The starting design was an antibody Fv modelled against the molybdopterin synthase sulfur carrier subunit of a fungus (Fungi incertae sedis), lying across a helical face and the neighbouring loops. All structures and binding effects described here were inferred by computation, not observed in experiments.

Target sequence: MPHFTVLYFASAKDASKTDSDKFEWVEGITSQDLSQLLLDRHPALATVLKTSMFAVNMEYMDQDQAWTVQPGDEIAIIPPVSGG

Starting design: VH: QVQLQQSGAELMKPGASVKISCKATGYTSPLNFMEWVKQRPGHGLEWIGEIDMYDLVPHYNEKFKGKATFTADKSSNTAYMQLSSLTSEDSAVYYCARELVFNGNQIMYWGQGTSVTVSS VL: DIKMTQSPSSMYASLGERVTITCKASQDIYRFLNWFQQKPGKSPKTLIYRASKLMDGVPSRFSGSGSGQDYSLTISSLEYEDMGIYYCLQNLALPYTFGSGTKLEIK

In silico complex, binder last:
């Protein structure tokens, strides 16, 4: 069964109380579906996600457009930091 | 597109309570919030608070705790703000604004406003 | 609370003039700054989000810039329809806080 991984940094790690989660991958999962999955598992992430960026396999994603999750992706939740 | 329809103007007596509705239609996000904003003549915009439309948890500006109460009906995508113990200081236009979040971008769409007038 | 200091409070400008309005936050807000326009008798309208991103349907003469604590809204060539009050808002942290507004009048 294919999976993808979410990695939590800084206040995202504090809100989720874990370093990472593993999710089942289903074809067609978008960045919006991902937000839903994260909220379902960790409701405390809501305020952190308001201001967090996603990085997929160490590359920041375009904040203006939805993107799709691929099997085996490692998706980082990155709250705001200076120097970006 | 995103549209917000607020309930109509209210003429109220001091000490009464009023409930303003704000119905949202159109495109959405799992991360969506209804913001509430007060505008008095000659005063700027003042954030009253918000309600998370996912889990219905409200967050209030401390200045409005005890004055404003937020509720919502997820099935109709409608948010409500109740103002209690009305005084002349509560006479204002009240806006709802829908905040949709995409990848840390927070985009606000404004309702048309609801005028509340508290008679002296 | 994050304080937003907006300036000027009001201004007169001529058609075609370049107009700049500024907001200063009391701390770094990481570009979580919005600009709204309110025309007389109307509700606010979002012009710019995330400091520099232009809402669909907003004329390209509007632009936003800044980072850290210092942000600005620029109208490259003023038009009659731009008259109104402009507000900034930080939406990094609760409570959200607005600037005091800038009333833009045309000579």
């Amino acid at each position: 069964m294919p999976h993808f991984t979410v990695l939590y940094f800084a206040s995202a790690k504090d809100a989720s109380k874990t370093d990472s989660d593993k999710f089942e991958w289903v074809e067609g999962i978008t960045s919006q579906d991902l937000s839903q999955l994260l909220l379902d598992r960790h409701p405390a992430l809501a305020t952190v996600l308001k201001t967090s960026m996603f990085a997929v396999n160490m590359e920041y994603m375009d904040q203006d457009q939805a993107w799709t999750v691929q099997p085996g992706d490692e998706i980082a939740i990155i709250p705001p930091v200076s120097g970006g | 597109q995103v549209q917000l329809q607020q309930s109509g103007a209210e003429l109220m007596k001091p000490g009464a309570s009023v409930k303003i509705s704000c119905k949202a239609t159109g495109y959405t996000s799992p991360l969506n919030f209804m913001e509430w904003v007060k505008q008095r003549p000659g005063h700027g915009l003042e954030w009253i608070g918000e309600i998370d439309m996912y889990d219905l948890v409200p967050h209030y500006n401390e200045k409005f705790k005890g004055k404003a109460t937020f509720t919502a009906d997820k099935s109709s995508n409608t948010a409500y703000m109740q103002l209690s113990s009305l005084t002349s200081e509560d006479s204002a236009v009240y806006y709802c604004a829908r905040e949709l979040v995409f990848n840390g971008n927070q985009i606000m769409y404004w309702g048309q406003g609801t005028s509340v007038t508290v008679s002296s | 609370d994050i304080k937003m200091t907006q300036s000027p409070s009001s201004m007169y400008a001529s058609l075609g003039e370049r107009v700049t309005i500024t907001c200063k936050a009391s701390q770094d807000i990481y570009r979580f700054l919005n600009w709204f326009q309110q025309k007389p008798g109307k509700s606010p309208k979002t012009l710019i989000y995330r400091a520099s991103k232009l809402m669909d349907g907003v004329p390209s003469r509007f632009s936003g810039s800044g980072s850290g604590q210092d942000y600005s809204l620029t109208i490259s060539s003023l038009e009659y329809e731009d008259m109104g009050i402009y507000y900034c808002l930080q939406n990094l942290a609760l409570p959200y806080t607005f600037g005091s507004g800038t009333k833009l009048e045309i000579k």

Residues are numbered sequentially along each chain, not by an antibody scheme, and HC and LC mark the binder's heavy and light chains. The interface centred on target Lys50, which formed salt bridges with HC Glu50 and HC Glu99, hydrogen bonded to LC Tyr96, and rested against HC Phe33 and HC Val101. To one side, HC Pro30, Leu31 and Tyr54 covered the target helix that includes Gln32 to Asp40. CDR-H3 ran past target Ser52 and Phe54 to the loop holding Asp62, Gln63 and Asp64, which CDR-L2 also reached. LC Tyr30 lay against target Pro80, Val81 and Ser82.

Round 1 tried HC F33Y + LC D28N. In silico, the pair lowered affinity for the target. HC Phe33 had leaned on target Lys50, while LC Asp28 had no stable contact. The variant could not be placed reliably, so its contacts were unknown. An added hydroxyl may have fitted poorly beside the lysine, but the two edits were not separated. The starting design remained the parent.

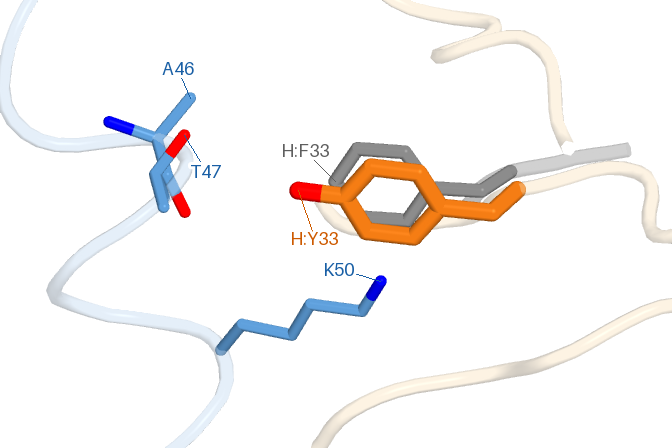
HC F33Y near target Ala46, Thr47 and Lys50, with the old side chain in gray, the new one in orange and target residues in blue. Throughout, dashed lines are the polar contacts of just the one model drawn; the discussion ignores those that don't recur across predictions.

Round 2 made HC E99L. All told, this variant was predicted to bind more strongly. The CDR-H3 glutamate had formed a salt bridge with target Lys50, whereas leucine only grazed that residue. Burying a carboxylate costs hydration, and with HC Glu50 already paired to the lysine, another acid may have cost more than it returned. The variant became the parent.

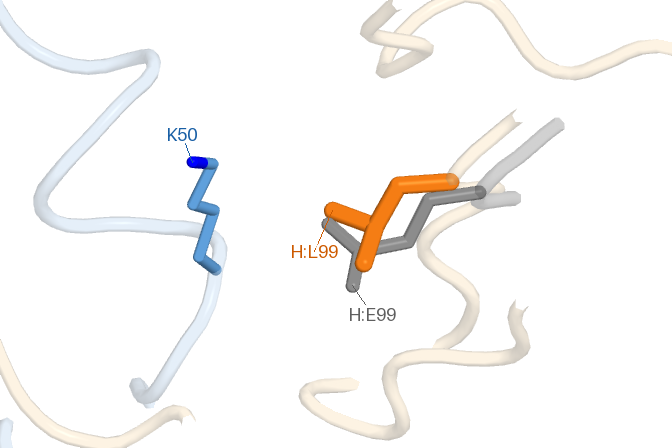
HC E99L beside target Lys50.

Round 3 brought HC F33I + LC Y49S. The pair badly hurt modelled binding. In the parent, HC Phe33 lay against target Ala46 and Lys50, and the framework residue LC Tyr49 brushed target Asp64. No dependable arrangement emerged with both rings gone. Branched isoleucine may have been a poor substitute for a flat aromatic face, though the serine could have contributed too. Neither edit was kept.

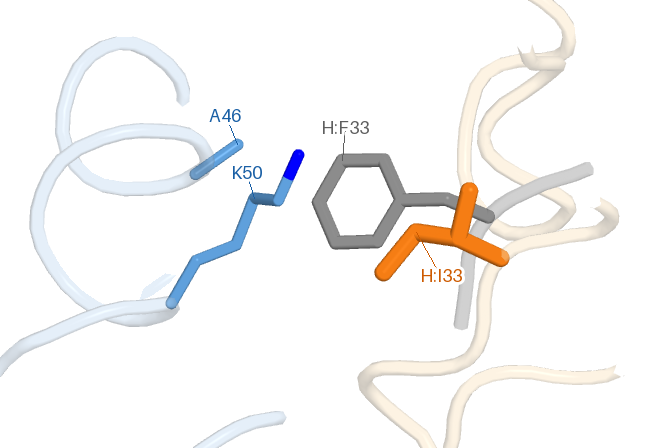
HC F33I with target Ala46 and Lys50.

Introduced in round 4, HC F102M + HC Q106E was a large setback for predicted binding. In CDR-H3, Phe102 had rested on target Gln32, and Gln106 had lain along target Lys50 and hydrogen bonded to its backbone. The variant's placement was uncertain. Glutamate lacks the amide that lets glutamine donate a hydrogen bond, and methionine is more flexible than phenylalanine, so either could have been responsible. The parent stood.

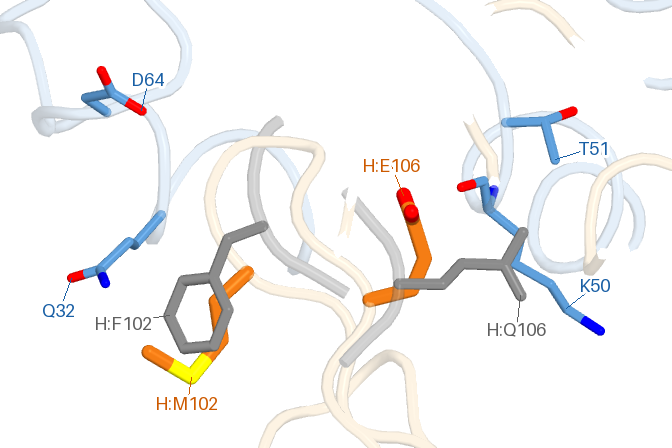
HC F102M + HC Q106E among target Gln32, Lys50, Thr51 and Asp64.

In round 5, computed affinity following HC Y54F turned out about the same. This CDR-H2 tyrosine had hydrogen bonded to the side chain and backbone of target Asp40. Phenylalanine gave up those bonds but stayed against target Leu39, and HC Pro30 gained contact with target Gln32. The hydroxyl seemed to add little net benefit, perhaps because water could replace it. The edit was not carried forward.

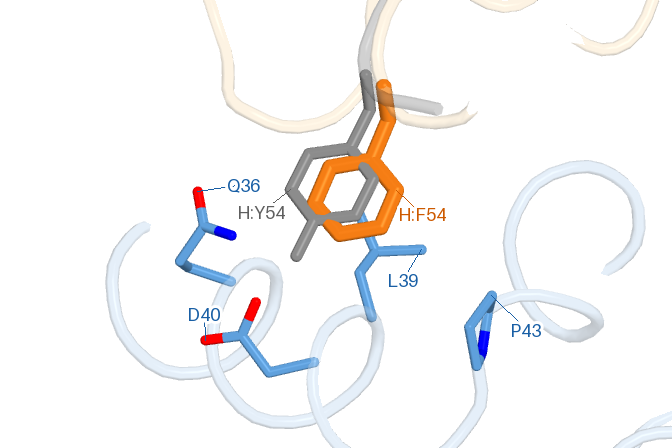
HC Y54F near target Gln36, Leu39, Asp40 and Pro43.

Round 6 tested HC I107K + LC L94Y. In silico, the pair raised affinity. LC Leu94 in CDR-L3 had only skimmed target Lys50, but tyrosine hydrogen bonded to it and settled against target Thr47. HC Ile107 had made no lasting contact, and lysine there just reached target Asp64, a suitable opposite charge. Elsewhere, HC Pro30 met target Gln32, and HC Gly104 gained a backbone hydrogen bond with target Ser52. The tyrosine offered both surface and a polar tip, but neither edit was tested alone. Both entered the parent.

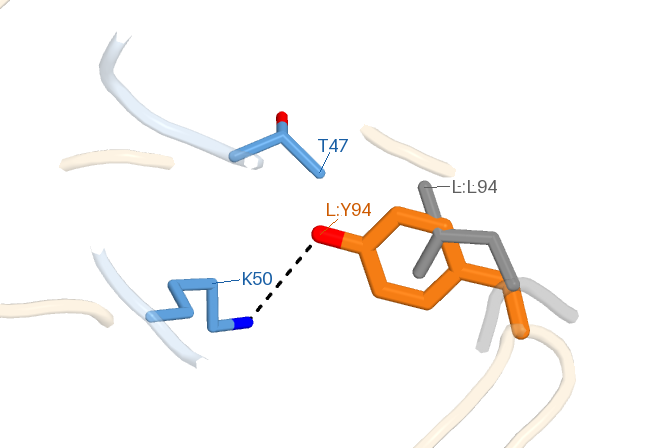
LC L94Y with target Thr47 and Lys50.

Round 7 repeated HC Y54F on the new parent. All told, the variant was expected to bind no differently. Hydrogen bonds to target Gln36 and Asp40 disappeared, while the ring lay against target Gln36 and Leu39. This again suggested that the hydroxyl was dispensable as long as the ring remained. The parent kept its tyrosine.

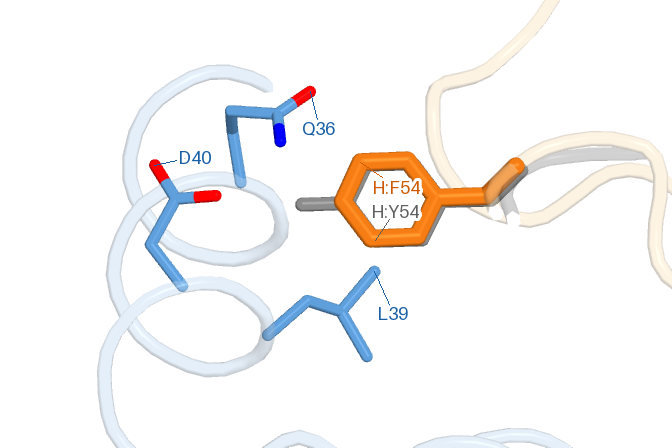
HC Y54F beside target Gln36, Leu39 and Asp40.

Round 8 turned to HC V101E. It severely hurt predicted binding. The CDR-H3 valine had sat against target Lys50, and the glutamate variant yielded no trustworthy complex. An acid near a lysine can look attractive, but much of a lysine side chain is hydrocarbon. The edit probably put charge where nonpolar packing was needed, and it was dropped.

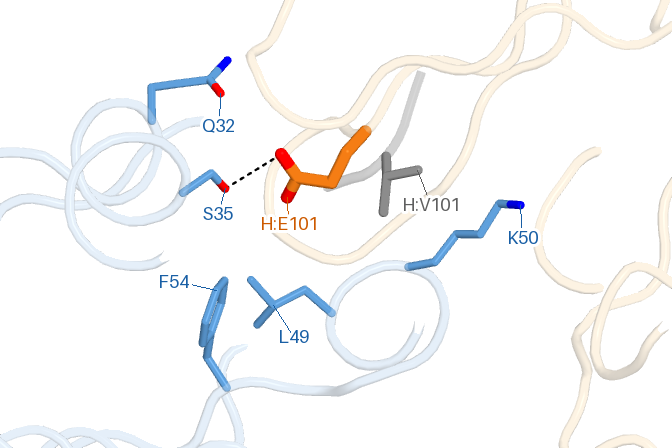
HC V101E among target Gln32, Ser35, Leu49, Lys50 and Phe54.

Introduced in round 9, HC Y27Q was a neutral change for modelled binding. The CDR-H1 tyrosine had hydrogen bonded to target Gln32, and the shorter glutamine found no consistent partner. Across the interface, LC Tyr30 picked up target Ser82. The lost bond was apparently either minor or offset, and the parent was unchanged.

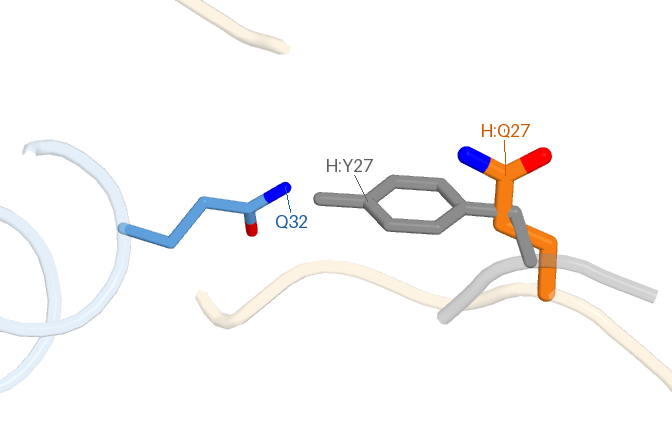
HC Y27Q near target Gln32.

In round 10, predicted affinity following LC L92Y was essentially unchanged. Leucine had made glancing contact with target Thr51 and Pro80. Tyrosine pressed more fully against Pro80, but LC Phe32 lost its own contact with that proline. One ring seemed simply to have taken over from another, and the edit was set aside.

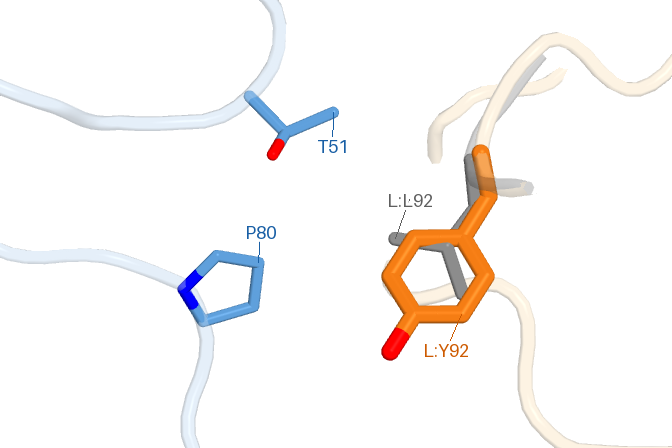
LC L92Y with target Thr51 and Pro80.

Round 11 made HC P30E. In silico, it lowered affinity. The CDR-H1 proline had rested on target Gln32 and Gln36, and glutamate retained only Gln36. Neighbouring HC Leu31 also came away from target Leu39, although HC Asn103 gained a hydrogen bond to the backbone of target Phe54. Proline's compact, rigid ring may have helped seat the loop on the helix. It stayed in the parent.

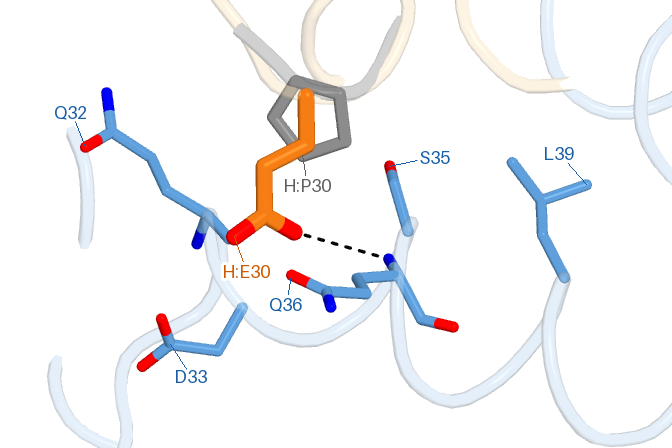
HC P30E along target Gln32, Asp33, Ser35, Gln36 and Leu39.

Round 12 tried HC F33Q. All told, the variant was predicted to bind far more weakly. Phenylalanine had supported target Lys50, and with glutamine no binding arrangement could be assigned with confidence. This single edit showed that the position was sensitive in its own right. A flexible polar side chain presumably could not replace the ring's broad nonpolar face. The edit was discarded.

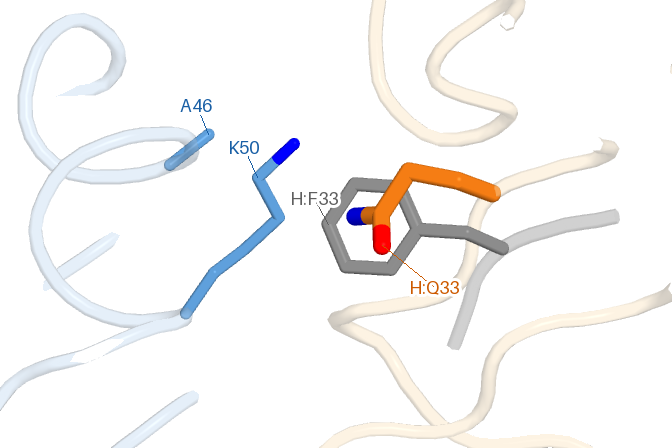
HC F33Q beside target Ala46 and Lys50.

Round 13 concerned HC E35V. It made no clear difference to computed binding. Glutamate had been at the edge of contact with target Lys50, and valine had no persistent contact at all, while HC Asn103 gained a hydrogen bond to the backbone of target Phe54. This acid seemed to contribute little to holding the lysine. The parent was retained.

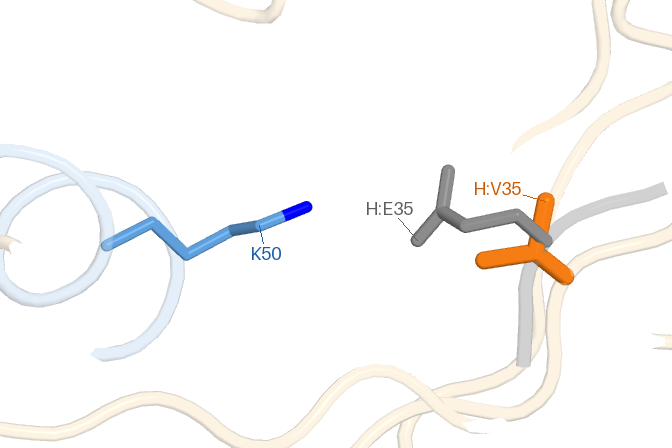
HC E35V near target Lys50.

Introduced in round 14, LC K53V was a setback for predicted binding. In the parent, this CDR-L2 lysine formed a salt bridge with target Asp62. Valine merely brushed target Asp64, and HC Asn105 lost its hydrogen bond to that same aspartate. The acidic loop appeared to prefer a long, positive side chain to a short, nonpolar one, and the lysine stayed.

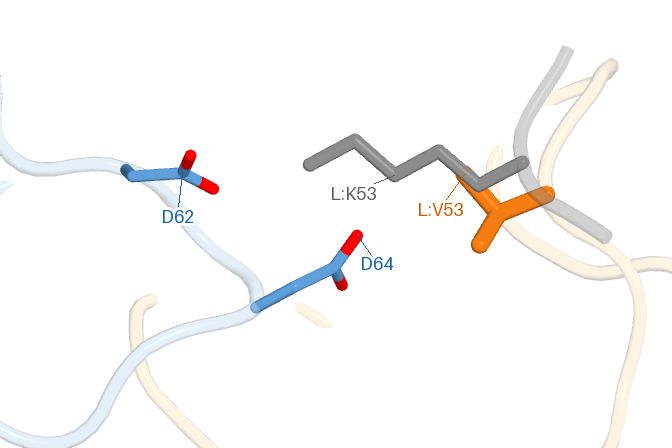
LC K53V with target Asp62 and Asp64.

In round 15, modelled affinity following HC P30A + HC F33D turned out much lower. The edits removed the proline lying on target Gln32 and Gln36 and the ring lying on target Lys50, and the resulting complex was too uncertain to read. The result fitted the earlier losses at both positions, though the share due to each edit was unknown. Neither was kept.

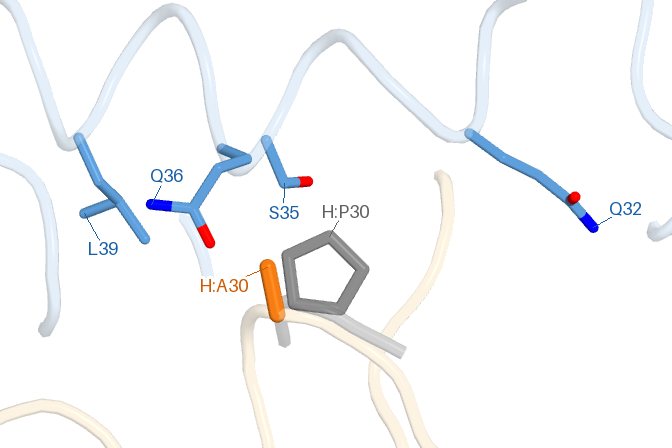
HC P30A near target Gln32, Ser35, Gln36 and Leu39.

Round 16 tested HC G104L. In silico, it reduced affinity. This CDR-H3 glycine had formed a backbone-to-backbone hydrogen bond with target Ser52, which gave way to leucine packing against target Ser52 and Met53. HC Phe33 gained contact with target Ala46 and LC Leu92 with target Thr51, but LC Phe32 left target Pro80 and LC Tyr49 lost a hydrogen bond to target Asp64. The added bulk probably prevented the close backbone approach that glycine allowed. The parent stood.

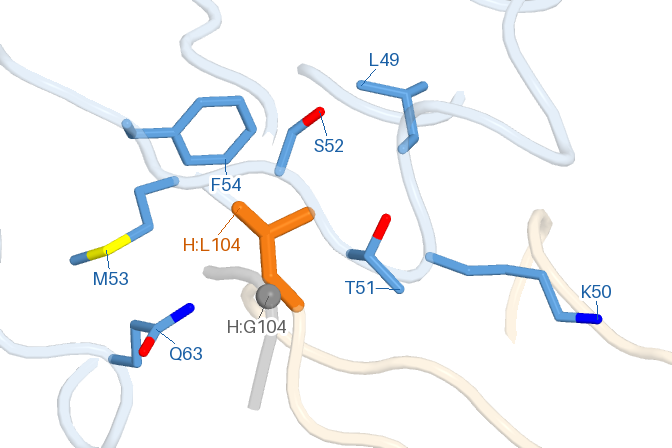
HC G104L among target Leu49 to Phe54 and Gln63.

Round 17 made HC G104P. All told, the variant was expected to bind much more weakly. Proline lost the bond to target Ser52 and made no stable contact in its place. HC Asn103 also lost its hydrogen bond to the backbone of target Gln63, and HC Gln106 no longer packed against target Lys50. Proline has no backbone NH and restricts loop shape, either of which could explain why it fared worse than leucine. Glycine was retained.

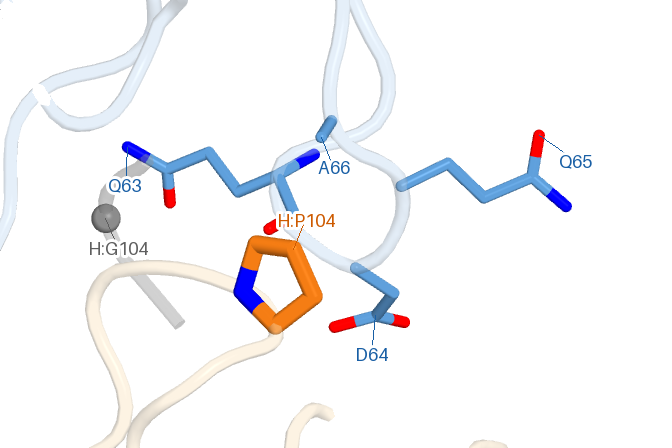
HC G104P, with the old binder laid onto the new pose, near target Gln63, Asp64, Gln65 and Ala66.

Round 18 brought HC D52L. It helped predicted binding. Both aspartate and leucine at this CDR-H2 position only grazed target Ala46, so the local contacts did not explain the gain. Farther away, HC Asn103 gained a hydrogen bond to the backbone of target Phe54, and traded its bond to the backbone of target Gln63 for one from its own backbone to that residue. LC Lys53 also bonded to Gln63, while HC Pro30 left target Gln32. Removing an unpaired charge near a nonpolar residue may have eased burial. The edit was carried forward.

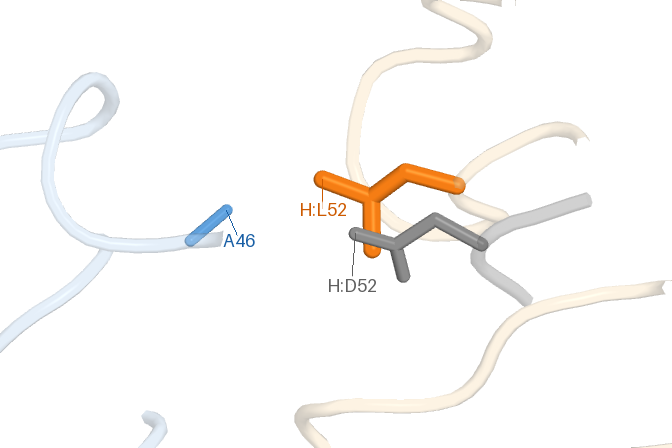
HC D52L beside target Ala46.

The best design overall carried HC D52L + HC E99L + HC I107K + LC L94Y. It was predicted to bind far better than the starting design, and its interface was modelled with confidence.

Final design: VH: QVQLQQSGAELMKPGASVKISCKATGYTSPLNFMEWVKQRPGHGLEWIGEILMYDLVPHYNEKFKGKATFTADKSSNTAYMQLSSLTSEDSAVYYCARLLVFNGNQKMYWGQGTSVTVSS VL: DIKMTQSPSSMYASLGERVTITCKASQDIYRFLNWFQQKPGKSPKTLIYRASKLMDGVPSRFSGSGSGQDYSLTISSLEYEDMGIYYCLQNLAYPYTFGSGTKLEIK

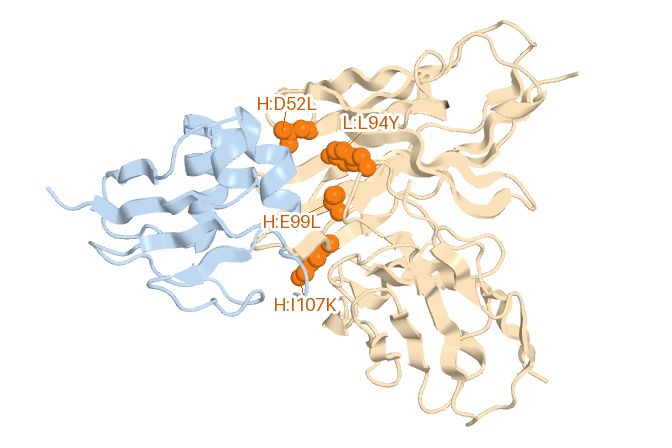
The whole final complex, with the target in pale blue, the binder in pale orange and the side chains that differ from the start as orange spheres.

The predictions favored a binder that surrounded target Lys50 with nonpolar surface and well-placed polar partners. HC Phe33 and HC Val101 supplied the packing, HC Glu50 the salt bridge, and LC Tyr94 and LC Tyr96 the hydrogen bonds, while HC Gln106 held the lysine's backbone. More acid in this region was not better: leucine was preferred to the carboxylates at HC 99 and HC 52. LC Tyr94 and HC Lys107 were supported only as a pair.

Beyond that centre, the models favored glycine at HC 104 for backbone pairing with target Ser52, proline at HC 30 against the helix, and lysine at LC 53 facing target Asp62 and Asp64. HC Phe102, Asn103 and Asn105 and LC Tyr30 and Phe32 also lined the interface, though none was edited alone. The edits tried at HC 27, HC 35, HC 54 and LC 92 were tolerated without gain. The changes to avoid, by prediction, were replacing HC Phe33, putting an acid at HC 101 or HC 30, adding bulk or proline at HC 104, and removing the positive charge at LC 53.